The starting design is a nanobody that sits on a patch made mostly of loops in its target, a thioesterase domain-containing protein from the grass family, Poaceae.

Target sequence: MAAKKPSAIDMAELDPVLHGVGFEMQEVSPSLLSGRLPVTERCCQPFKVLHGGVSALVAEGLASMGAHMASGYRRVAGVHLAINHFRSAALGDVVLARAVPVHLGRSTQVWEVKLWKMDPSEEGKKGPQISESRVTLLCNLPVPDNLHHAGDALKKYAAAPATSTPTSKL

Starting nanobody: QLQLVESGGGLVQAGGSLRLSCTASGSTNVMGWFRQGPGKEREFVAWINGVVGSIYYADSVKGRFTISRDNAKNTLYLQMNSLKSEDTAVYYCAAKTRRSIPTGKYHWGKGTRVTVSS

Computed backbone of the complex, before any changes:
């Protein structure tokens, strides 16, 4: 199955908190999540630069969705986030985000999330990296009976792991 | 409604210099220059985010063009040195406002023509 293009992803349905800061998903799969964040006033600290906590919010959110999919839509819980901020992004910049798994264990997953300023010369082109992060999640938690539908929005947009064998025999 | 007015275009011999100006009718931190040559698509030239002073240039103009901004005058400048015939184009000022940042859409000026003769 080909990867879905997320031109019509309803962020309010998928993640109300990421929607609230204006994050827009692009790729959604158990092996890769990506998206973009227009840096608006609601994302900024008082000096009109991207709030470091918003970067951490994006990292936690993408890693949690990734771990949820990669665990077979089992309940996950974040237990550790480490983030290094290298550069500022400012009001009017666009930030690009990419999350990939580093470790997919039975009970524990680790995800890497990196953020870049978009280069204004070309839509989607990565400019300088602004942060890197690692997120550790527990992923073998039971789903409460009244929350079995909690992953339905993510299932709607998630692609199969499309890159496992596009031209490979493995 | 943000309005952008370019000036400073003209005819210049190869190797010469021009300075373009763009005055904005309102405050904006994020401005840039694009250009469209004969029979070509509009292309990026230079960009500045005035909040942190981040500046970007297209590879074709690095070292020859300098973008700058006077915040007090709401004016964007492009100093163009060592001009080449391939720099011949209509140069457009572009800006984002607070309200246009979420959409990613630029506000555009009408352009100013630069012709570089060999």
């Amino acid at each position: 199955m080909a990867a879905k293009k997320p031109s019509a992803i309803d962020m309010a349905e998928l993640d109300p908190v990421l929607h609230g800061v204006g994050f827009e998903m692009q790729e959604v799969s158990p092996s890769l999540l990506s998206g973009r964040l227009p840096v608006t006033e609601r994302c900024c600290q008082p000096f009109k630069v991207l709030h470091g906590g918003v970067s951490a919010l994006v990292a936690e959110g993408l890693a949690s969705m990734g771990a949820h999919m990669a665990s077979g839509y089992r309940r996950v819980a974040g237990v550790h986030l480490a983030i290094n901020h290298f550069r500022s992004a400012a009001l009017g910049d666009v930030v690009l985000a990419r999350a990939v798994p580093v470790h997919l264990g039975r009970s524990t997953q680790v995800w890497e999330v990196k953020l870049w300023k978009m280069d204004p010369s070309e839509e989607g082109k990565k400019g300088p990296q602004i942060s890197e992060s690692r997120v550790t999640l527990l992923c073998n938690l039971p789903v409460p009976d009244n929350l079995h539908h909690a992953g339905d929005a993510l299932k709607k947009y998630a692609a199969a792991p499309a890159t496992s064998t596009p031209t490979s025999k493995l | 409604q943000l309005q952008l007015v370019e000036s400073g275009g003209g005819l210049v011999q190869a190797g010469g210099s021009l300075r373009l100006s763009c005055t904005a009718s309102g405050s904006t931190n994020v401005m840039g220059w694009f250009r469209q040559g004969p029979g070509k698509e509009r292309e990026f030239v230079a960009w500045i985010n005035g909040v942190v002073g981040s500046i970007y240039y297209a590879d074709s103009v690095k070292g020859r063009f300098t973008i700058s901004r006077d915040n007090a005058k709401n004016t964007l400048y492009l100093q163009m040195n060592s001009l080449k015939s391939e720099d011949t184009a209509v140069y457009y000022c572009a800006a984002k406002t607070r309200r246009s940042i979420p959409t990613g859409k630029y506000h555009w000026g009408k352009g100013t023509r630069v012709t570089v003769s060999s």

All structures and binding effects here are model predictions, and experiments might show something different. Residues are numbered sequentially along each chain, without an antibody numbering scheme.

The binder's Asn49 hydrogen-bonds to the target's Asp93 and Leu91 backbone, while its Ile101 rests on the target's Thr40, Leu91 and Gly92. To one side, the binder's Phe44, Trp47 and Tyr56 gather around target Pro120. Elsewhere, its Val51 and Val52 cover target Ala90, and its Arg98 forms a salt bridge with target Glu41. Each mutant is made from the best design so far, the incumbent, and compared with it. Replacements always refer to the binder.

What do Asn29Val, Thr97Ala and Pro102Tyr do together?

They are expected to enhance affinity, and this mutant becomes the incumbent. Asn29 only grazes target Lys48, whereas Val29 settles against target Leu91, a nonpolar pairing that may explain the gain, though it is not tested alone. Position 97 has no lasting contact either way, and Tyr102 touches target Thr40 less than proline does. The binder's Ser54 also loses a hydrogen bond to target Lys117, and its Arg98 stops packing against Glu41 but keeps the salt bridge.

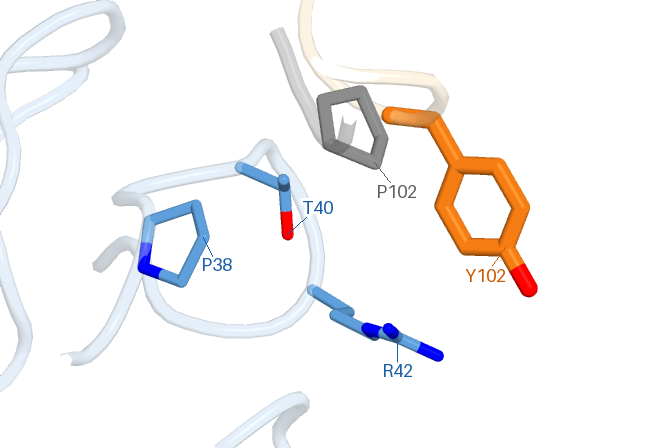
Pro102Tyr beside target Pro38, Thr40 and Arg42, with the old side chain in gray, the new one in orange and target residues in blue. Only one of the repeated predictions is pictured each time, with dashes for its possible hydrogen bonds; the text goes by what most predictions agree on, which may be fewer bonds.

How does a mutant with Ser54Tyr and Tyr102Asp fare?

It ranks far worse. In the incumbent, Ser54 just brushes target Lys117, as Tyr102 does target Thr40. The mutant cannot be placed reliably on the target, so its contacts cannot tell us whether the added ring or the new negative charge is responsible.

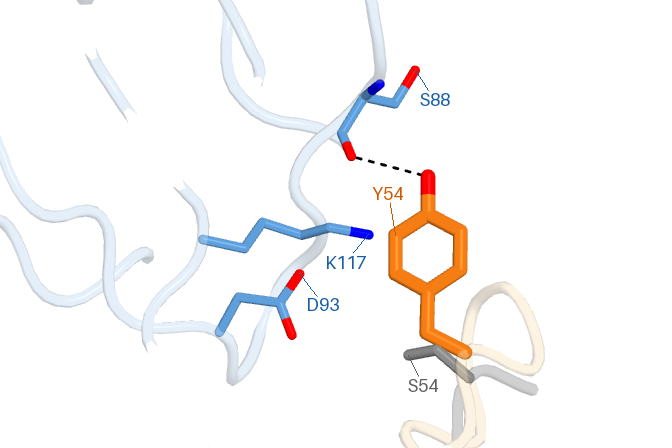
Ser54Tyr with target Ser88, Asp93 and Lys117.

What about Val52Lys with Arg98Ala?

This pair is expected to hurt. Lys52 keeps valine's contact with target Ala90, reaches target Val49 and hydrogen-bonds to target Ser88. Ala98, however, gives up the salt bridge to target Glu41 and offers nothing in exchange. That loss may outweigh the lysine's extra reach.

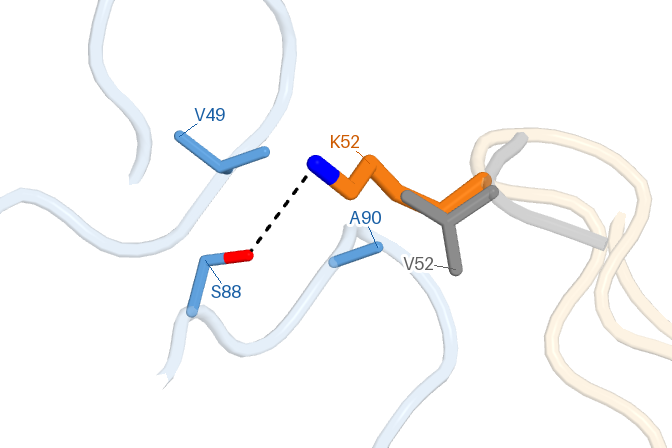
Val52Lys with target Val49, Ser88 and Ala90.

What happens with Val51Gly and Ile101Tyr?

Predicted affinity falls sharply, and no dependable bound arrangement emerges. Both original side chains lean on target Leu91 in the incumbent. Glycine removes one and tyrosine swaps the other for a larger, flatter group, so the pair plausibly spoils the nonpolar fit around that leucine.

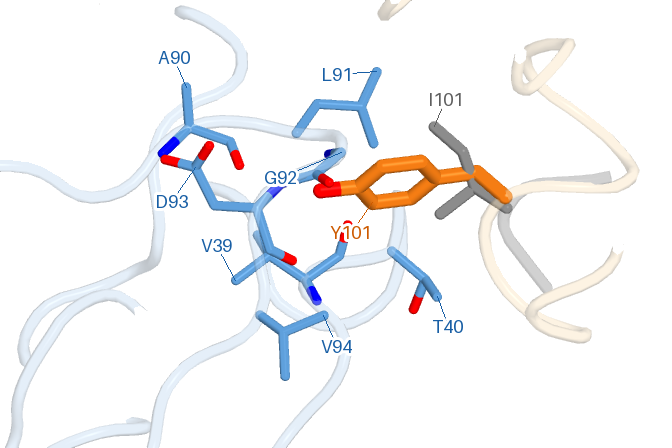
Ile101Tyr, overlaid on the incumbent's pose, near target Thr40, Leu91 and Gly92.

How do Val30Ile, Val51Lys and Arg98Asp compare with the incumbent?

They rank far worse, leaving the binding position uncertain. Beforehand, Val30 touches target Gly92, Val51 touches target Leu91, and Arg98 pairs with target Glu41. Aspartate could repel that glutamate, and the longer side chains could crowd the target's loop, but these possibilities cannot be separated.

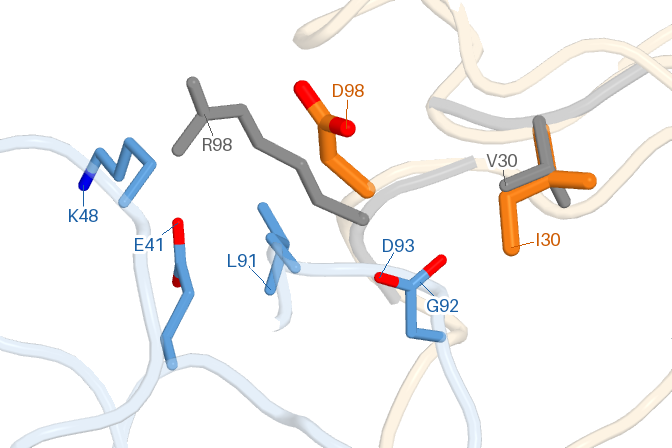
Val30Ile and Arg98Asp, overlaid on the incumbent's pose, near target Glu41, Lys48, Leu91 and Gly92.

What is the effect of Ala97Thr and Arg98Leu?

They are expected to help, and both are carried forward. The restored Thr97 makes no lasting target contact, so the visible change is at 98. Arginine pairs with target Glu41 but also lies near the positive charge of target Lys48. Leucine instead packs against the target's Glu41 and Leu91. Nonpolar contact and relief from repulsion may more than repay the lost salt bridge, although Thr97 could contribute indirectly.

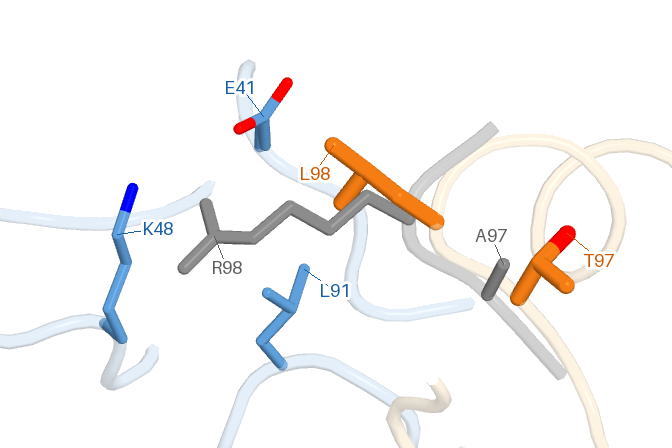
Arg98Leu and Ala97Thr with target Glu41, Lys48 and Leu91.

Where do Trp47Met and Leu98Tyr leave the design?

They are expected to reduce affinity greatly. Met47 still meets target Pro120, and Tyr98 keeps leucine's target partners, Glu41 and Leu91. Binder Val51 loses touch with target Lys48, while binder Asp59 gains a salt bridge to target Lys125. These contacts hardly explain so large a drop, though methionine may cover the proline less well than a broad ring.

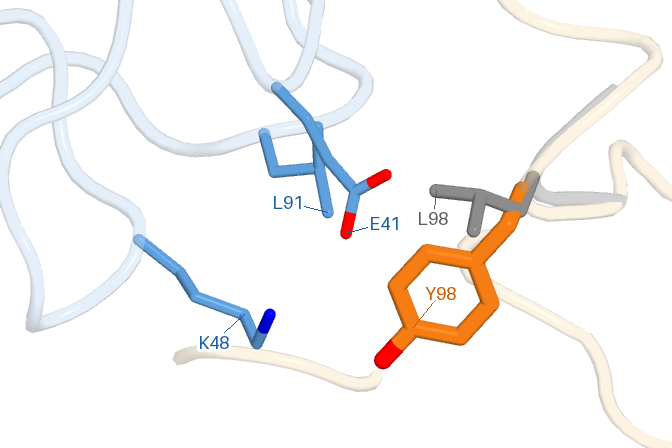
Leu98Tyr with target Glu41, Lys48 and Leu91.

What comes of Ile101Val and Tyr102Ile?

The mutant ranks about the same, so the incumbent stays. Of isoleucine's target partners, Thr40, Leu91 and Gly92, Val101 keeps only Gly92. Ile102 holds on to target Thr40 but lacks the contact that tyrosine now makes with target Arg42. A smaller branched residue at 101 seems tolerable, at least in this pairing.

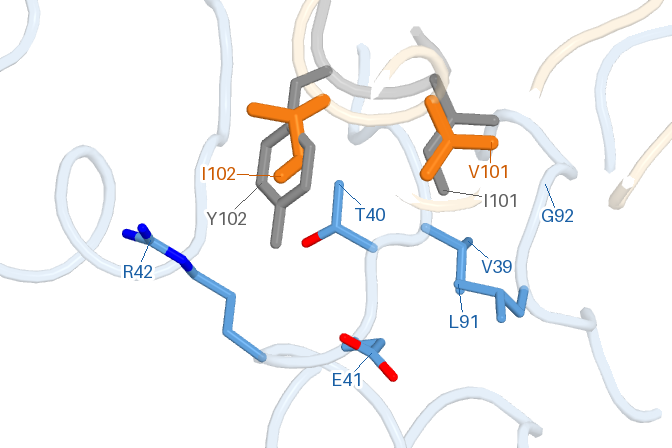
Ile101Val and Tyr102Ile with target Thr40, Arg42, Leu91 and Gly92.

How does the design respond to Tyr56Gly and Ile101Phe?

It ranks far worse and has no trustworthy placement on the target. Glycine strips away the ring that lies on the target's Asp119 and Pro120. Phenylalanine puts a rigid ring where isoleucine fits against the target's Thr40, Leu91 and Gly92. Lost packing, crowding or both could be at work.

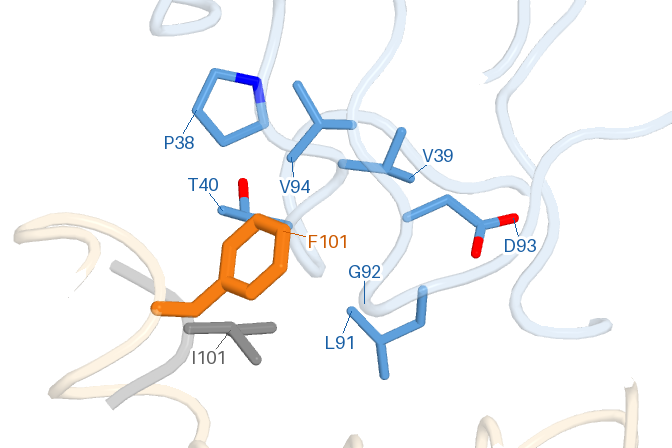
Ile101Phe near target Thr40, Leu91 and Gly92.

What if Trp47Ser is combined with Lys96Arg?

The combination is expected to hurt badly. Arg96 hydrogen-bonds to the backbone of target Gly92, where the incumbent's lysine has no steady contact. But the small, polar Ser47 scarcely reaches target Pro120, suggesting that the new bond cannot make up for the tryptophan's packing.

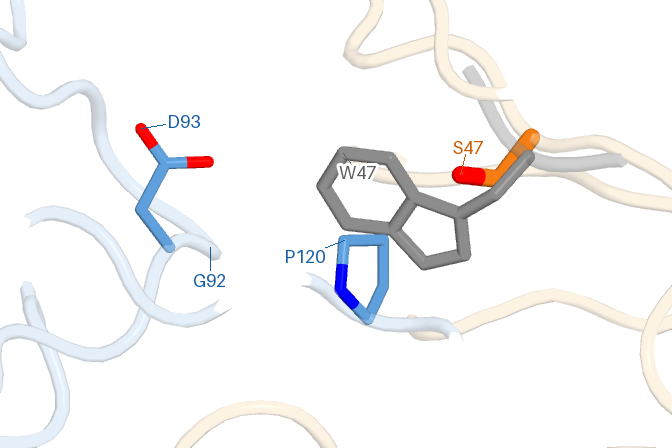
Trp47Ser with target Gly92, Asp93 and Pro120.

And Tyr56Ile with Ile101Tyr?

A large loss of affinity is predicted, with no clear bound arrangement. The binder gives up its ring against the target's Asp119 and Pro120, and again carries an aromatic residue where isoleucine meets the target's Thr40, Leu91 and Gly92. Space at 101 may be limited, but the replacement at 56 could matter as much.

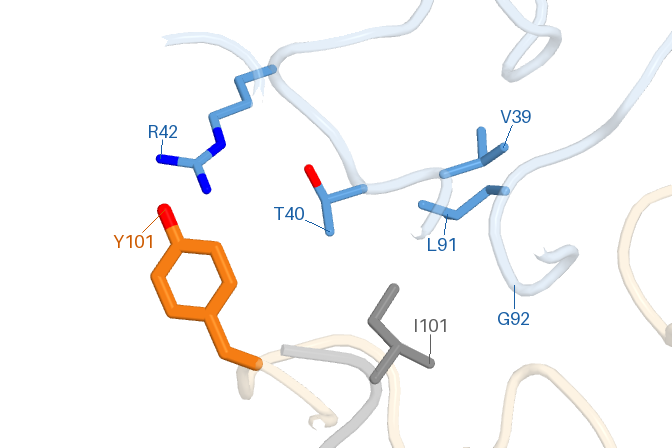
Ile101Tyr, overlaid on the incumbent's pose, near target Thr40, Arg42, Leu91 and Gly92.

What do Tyr56Arg, Leu98Trp and Tyr102Leu bring?

The mutant ranks worse, and the nanobody shifts. Arg56 stays on target Pro120 and forms a salt bridge with target Asp119. Trp98 keeps target Leu91 but trades Glu41 for Thr40 and Gly92. Leu102 leaves the target's Thr40 and Arg42 for its Pro38.

New hydrogen bonds link the binder's backbone at 101 and 102 to target Arg36, and its Tyr106 to the backbone of Pro120. Meanwhile its Val29, Val30 and Val51 lose the target's Leu91, Gly92 and Lys48, respectively. The added polar contacts apparently do not compensate for that packing.

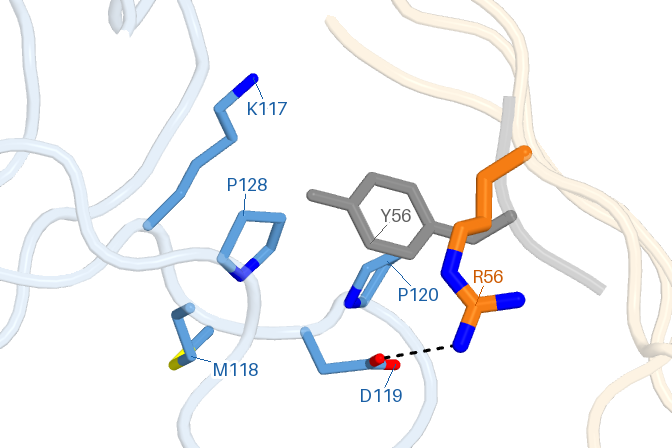
Tyr56Arg near target Lys117, Asp119, Pro120 and Pro128.

How do Trp47Tyr, Val51His and Tyr56Trp perform?

Together they are expected to reduce affinity. Tyr47 remains on target Pro120, and Trp56 adds the target's Lys117 and Pro128 to tyrosine's contacts. His51 keeps target Lys48 and hydrogen-bonds to the backbone of target Phe47, but loses valine's contact with target Leu91. The contacts give no clear cause, and touching more residues evidently need not improve a design.

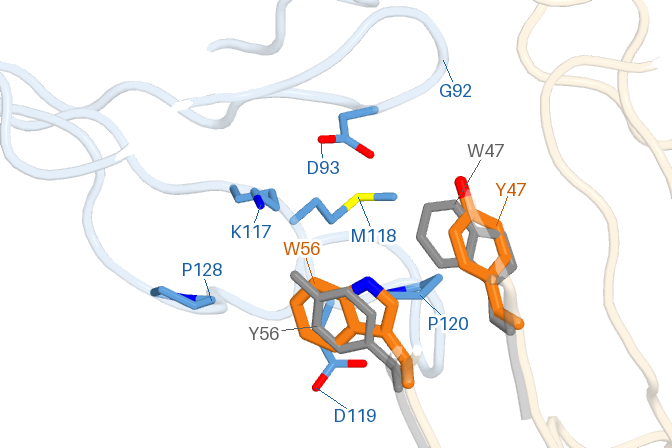
Tyr56Trp and Trp47Tyr near target Lys117, Asp119, Pro120 and Pro128.

What follows from Val29Tyr and Leu98Val?

This mutant ranks far worse. Tyr29 still lies against target Leu91, but the shorter Val98 loses that leucine and keeps only target Glu41. Binder Val51 picks up target Ala90. A poorer fit around Leu91 is a reasonable guess, although the contact changes are modest for such a decline.

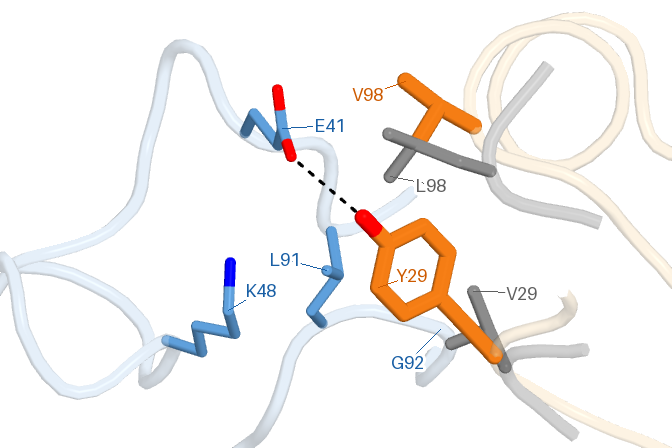
Val29Tyr and Leu98Val with target Glu41, Lys48, Leu91 and Gly92.

What happens when Asn49Trp accompanies Val52Asp?

They are expected to hurt severely, and the mutant finds no convincing seat on the target. Tryptophan is unlikely to reproduce the small amide's hydrogen bonds to the target's Asp93 and Leu91 backbone. Aspartate also puts a charge where valine covers the nonpolar target Ala90. Either could be costly.

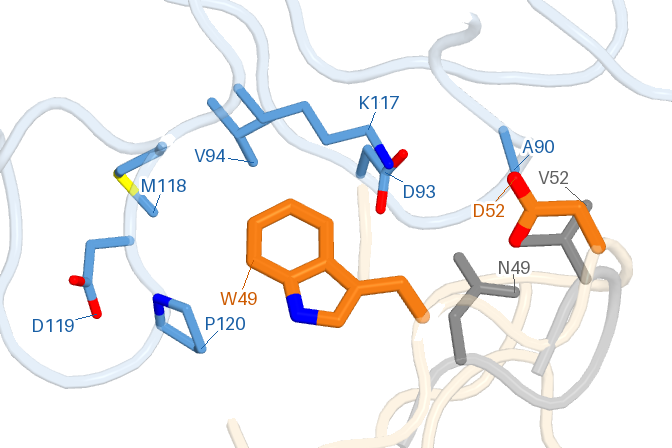
Asn49Trp and Val52Asp near target Ala90, Asp93 and Lys117.

How does the pairing of Val52Tyr and Tyr102Pro turn out?

It ranks better and becomes the incumbent. Where valine rests on target Ala90, Tyr52 extends to pack against target Val49 and hydrogen-bond to the backbone of target Phe47. Tyrosine's ring and hydroxyl seem suited to a loop offering both a nonpolar side chain and accessible backbone. The restored Pro102 keeps target Thr40, drops target Arg42 and may stiffen the binder's loop, so the credit belongs to the pair.

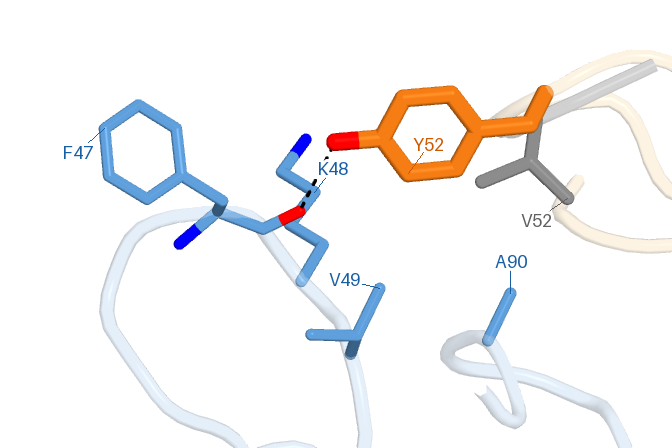
Val52Tyr with target Phe47, Lys48, Val49 and Ala90.

What is the result of Val51Trp and Tyr56Leu?

Affinity is expected to drop steeply. Trp51 keeps valine's contact with target Lys48 and adds target Leu91, while Leu56 retains target Pro120 but loses target Asp119. Leucine may be a poor substitute for a flat ring there, or the tryptophan may be too bulky.

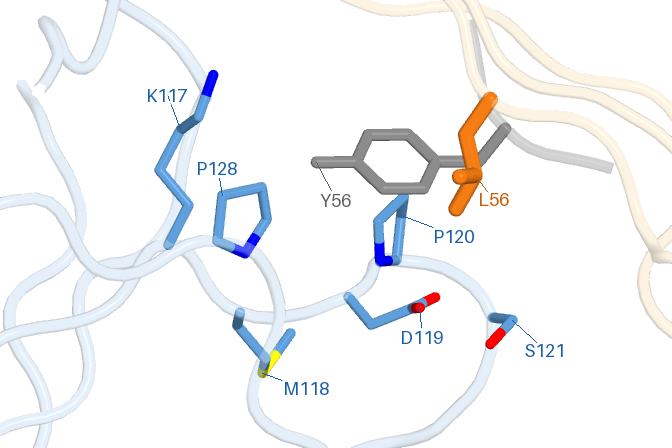
Tyr56Leu near target Lys117, Asp119, Pro120 and Pro128.

How does a mutant carrying Trp47Phe, Asn49Val and Ile101Tyr rank?

It ranks far worse, and its position on the target is unresolved. Valine's side chain cannot make asparagine's hydrogen bonds to the target's Leu91 and Asp93. Phenylalanine offers target Pro120 a smaller ring, and tyrosine may crowd the site by the target's Thr40 and Gly92. Their separate costs are unknown.

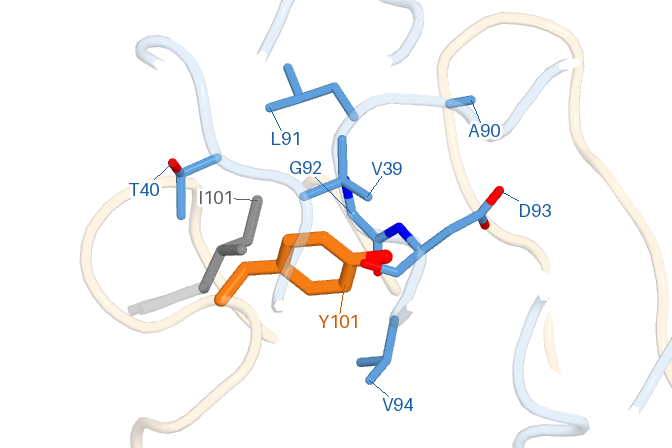
Ile101Tyr, overlaid on the incumbent's pose, near target Thr40, Leu91, Gly92 and Asp93.

Which design comes out best overall?

It is the incumbent formed by Val52Tyr and Tyr102Pro, which ranks far better than the start and has a confidently predicted interface. With positions 97 and 102 back to their original residues, its net replacements are Asn29Val, Val52Tyr and Arg98Leu.

Final nanobody: QLQLVESGGGLVQAGGSLRLSCTASGSTVVMGWFRQGPGKEREFVAWINGVYGSIYYADSVKGRFTISRDNAKNTLYLQMNSLKSEDTAVYYCAAKTLRSIPTGKYHWGKGTRVTVSS

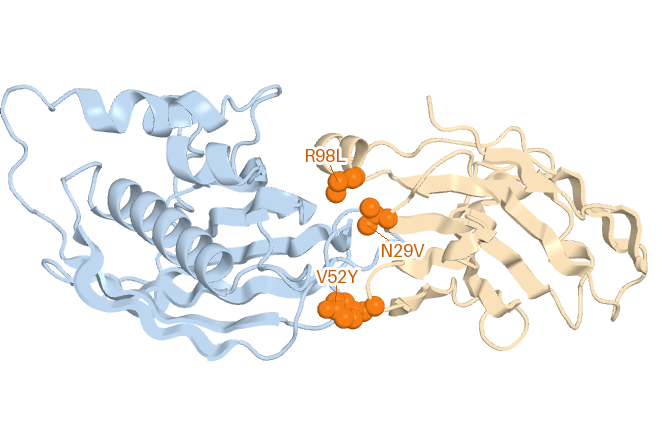
The final complex, with the target in pale blue, the binder in pale orange and the side chains from Asn29Val, Val52Tyr and Arg98Leu as orange spheres.

What does this target want from a binder?

The predictions favor branched, nonpolar side chains around the target's Leu91 and Gly92, supplied by the binder's Val29, Val30, Leu98 and Ile101. They also favor a small hydrogen-bonding residue, binder Asn49, facing the target's Asp93 and Leu91 backbone. The binder's aromatic Phe44, Trp47 and Tyr56 cover target Pro120, while its Val51 and Tyr52 engage the target loop from Phe47 to Val49. Binder position 102, beside target Thr40, looks more permissive.

The predictions disfavor mutants that put a ring at binder position 101, replace Trp47, Asn49, Val51 or Tyr56, or exchange Leu98 for something shorter or aromatic. These replacements all come with others, so each warning is an inference. Extra hydrogen bonds or salt bridges do not rescue the mutants that give up packing around target Pro120 or shift the nanobody's seat.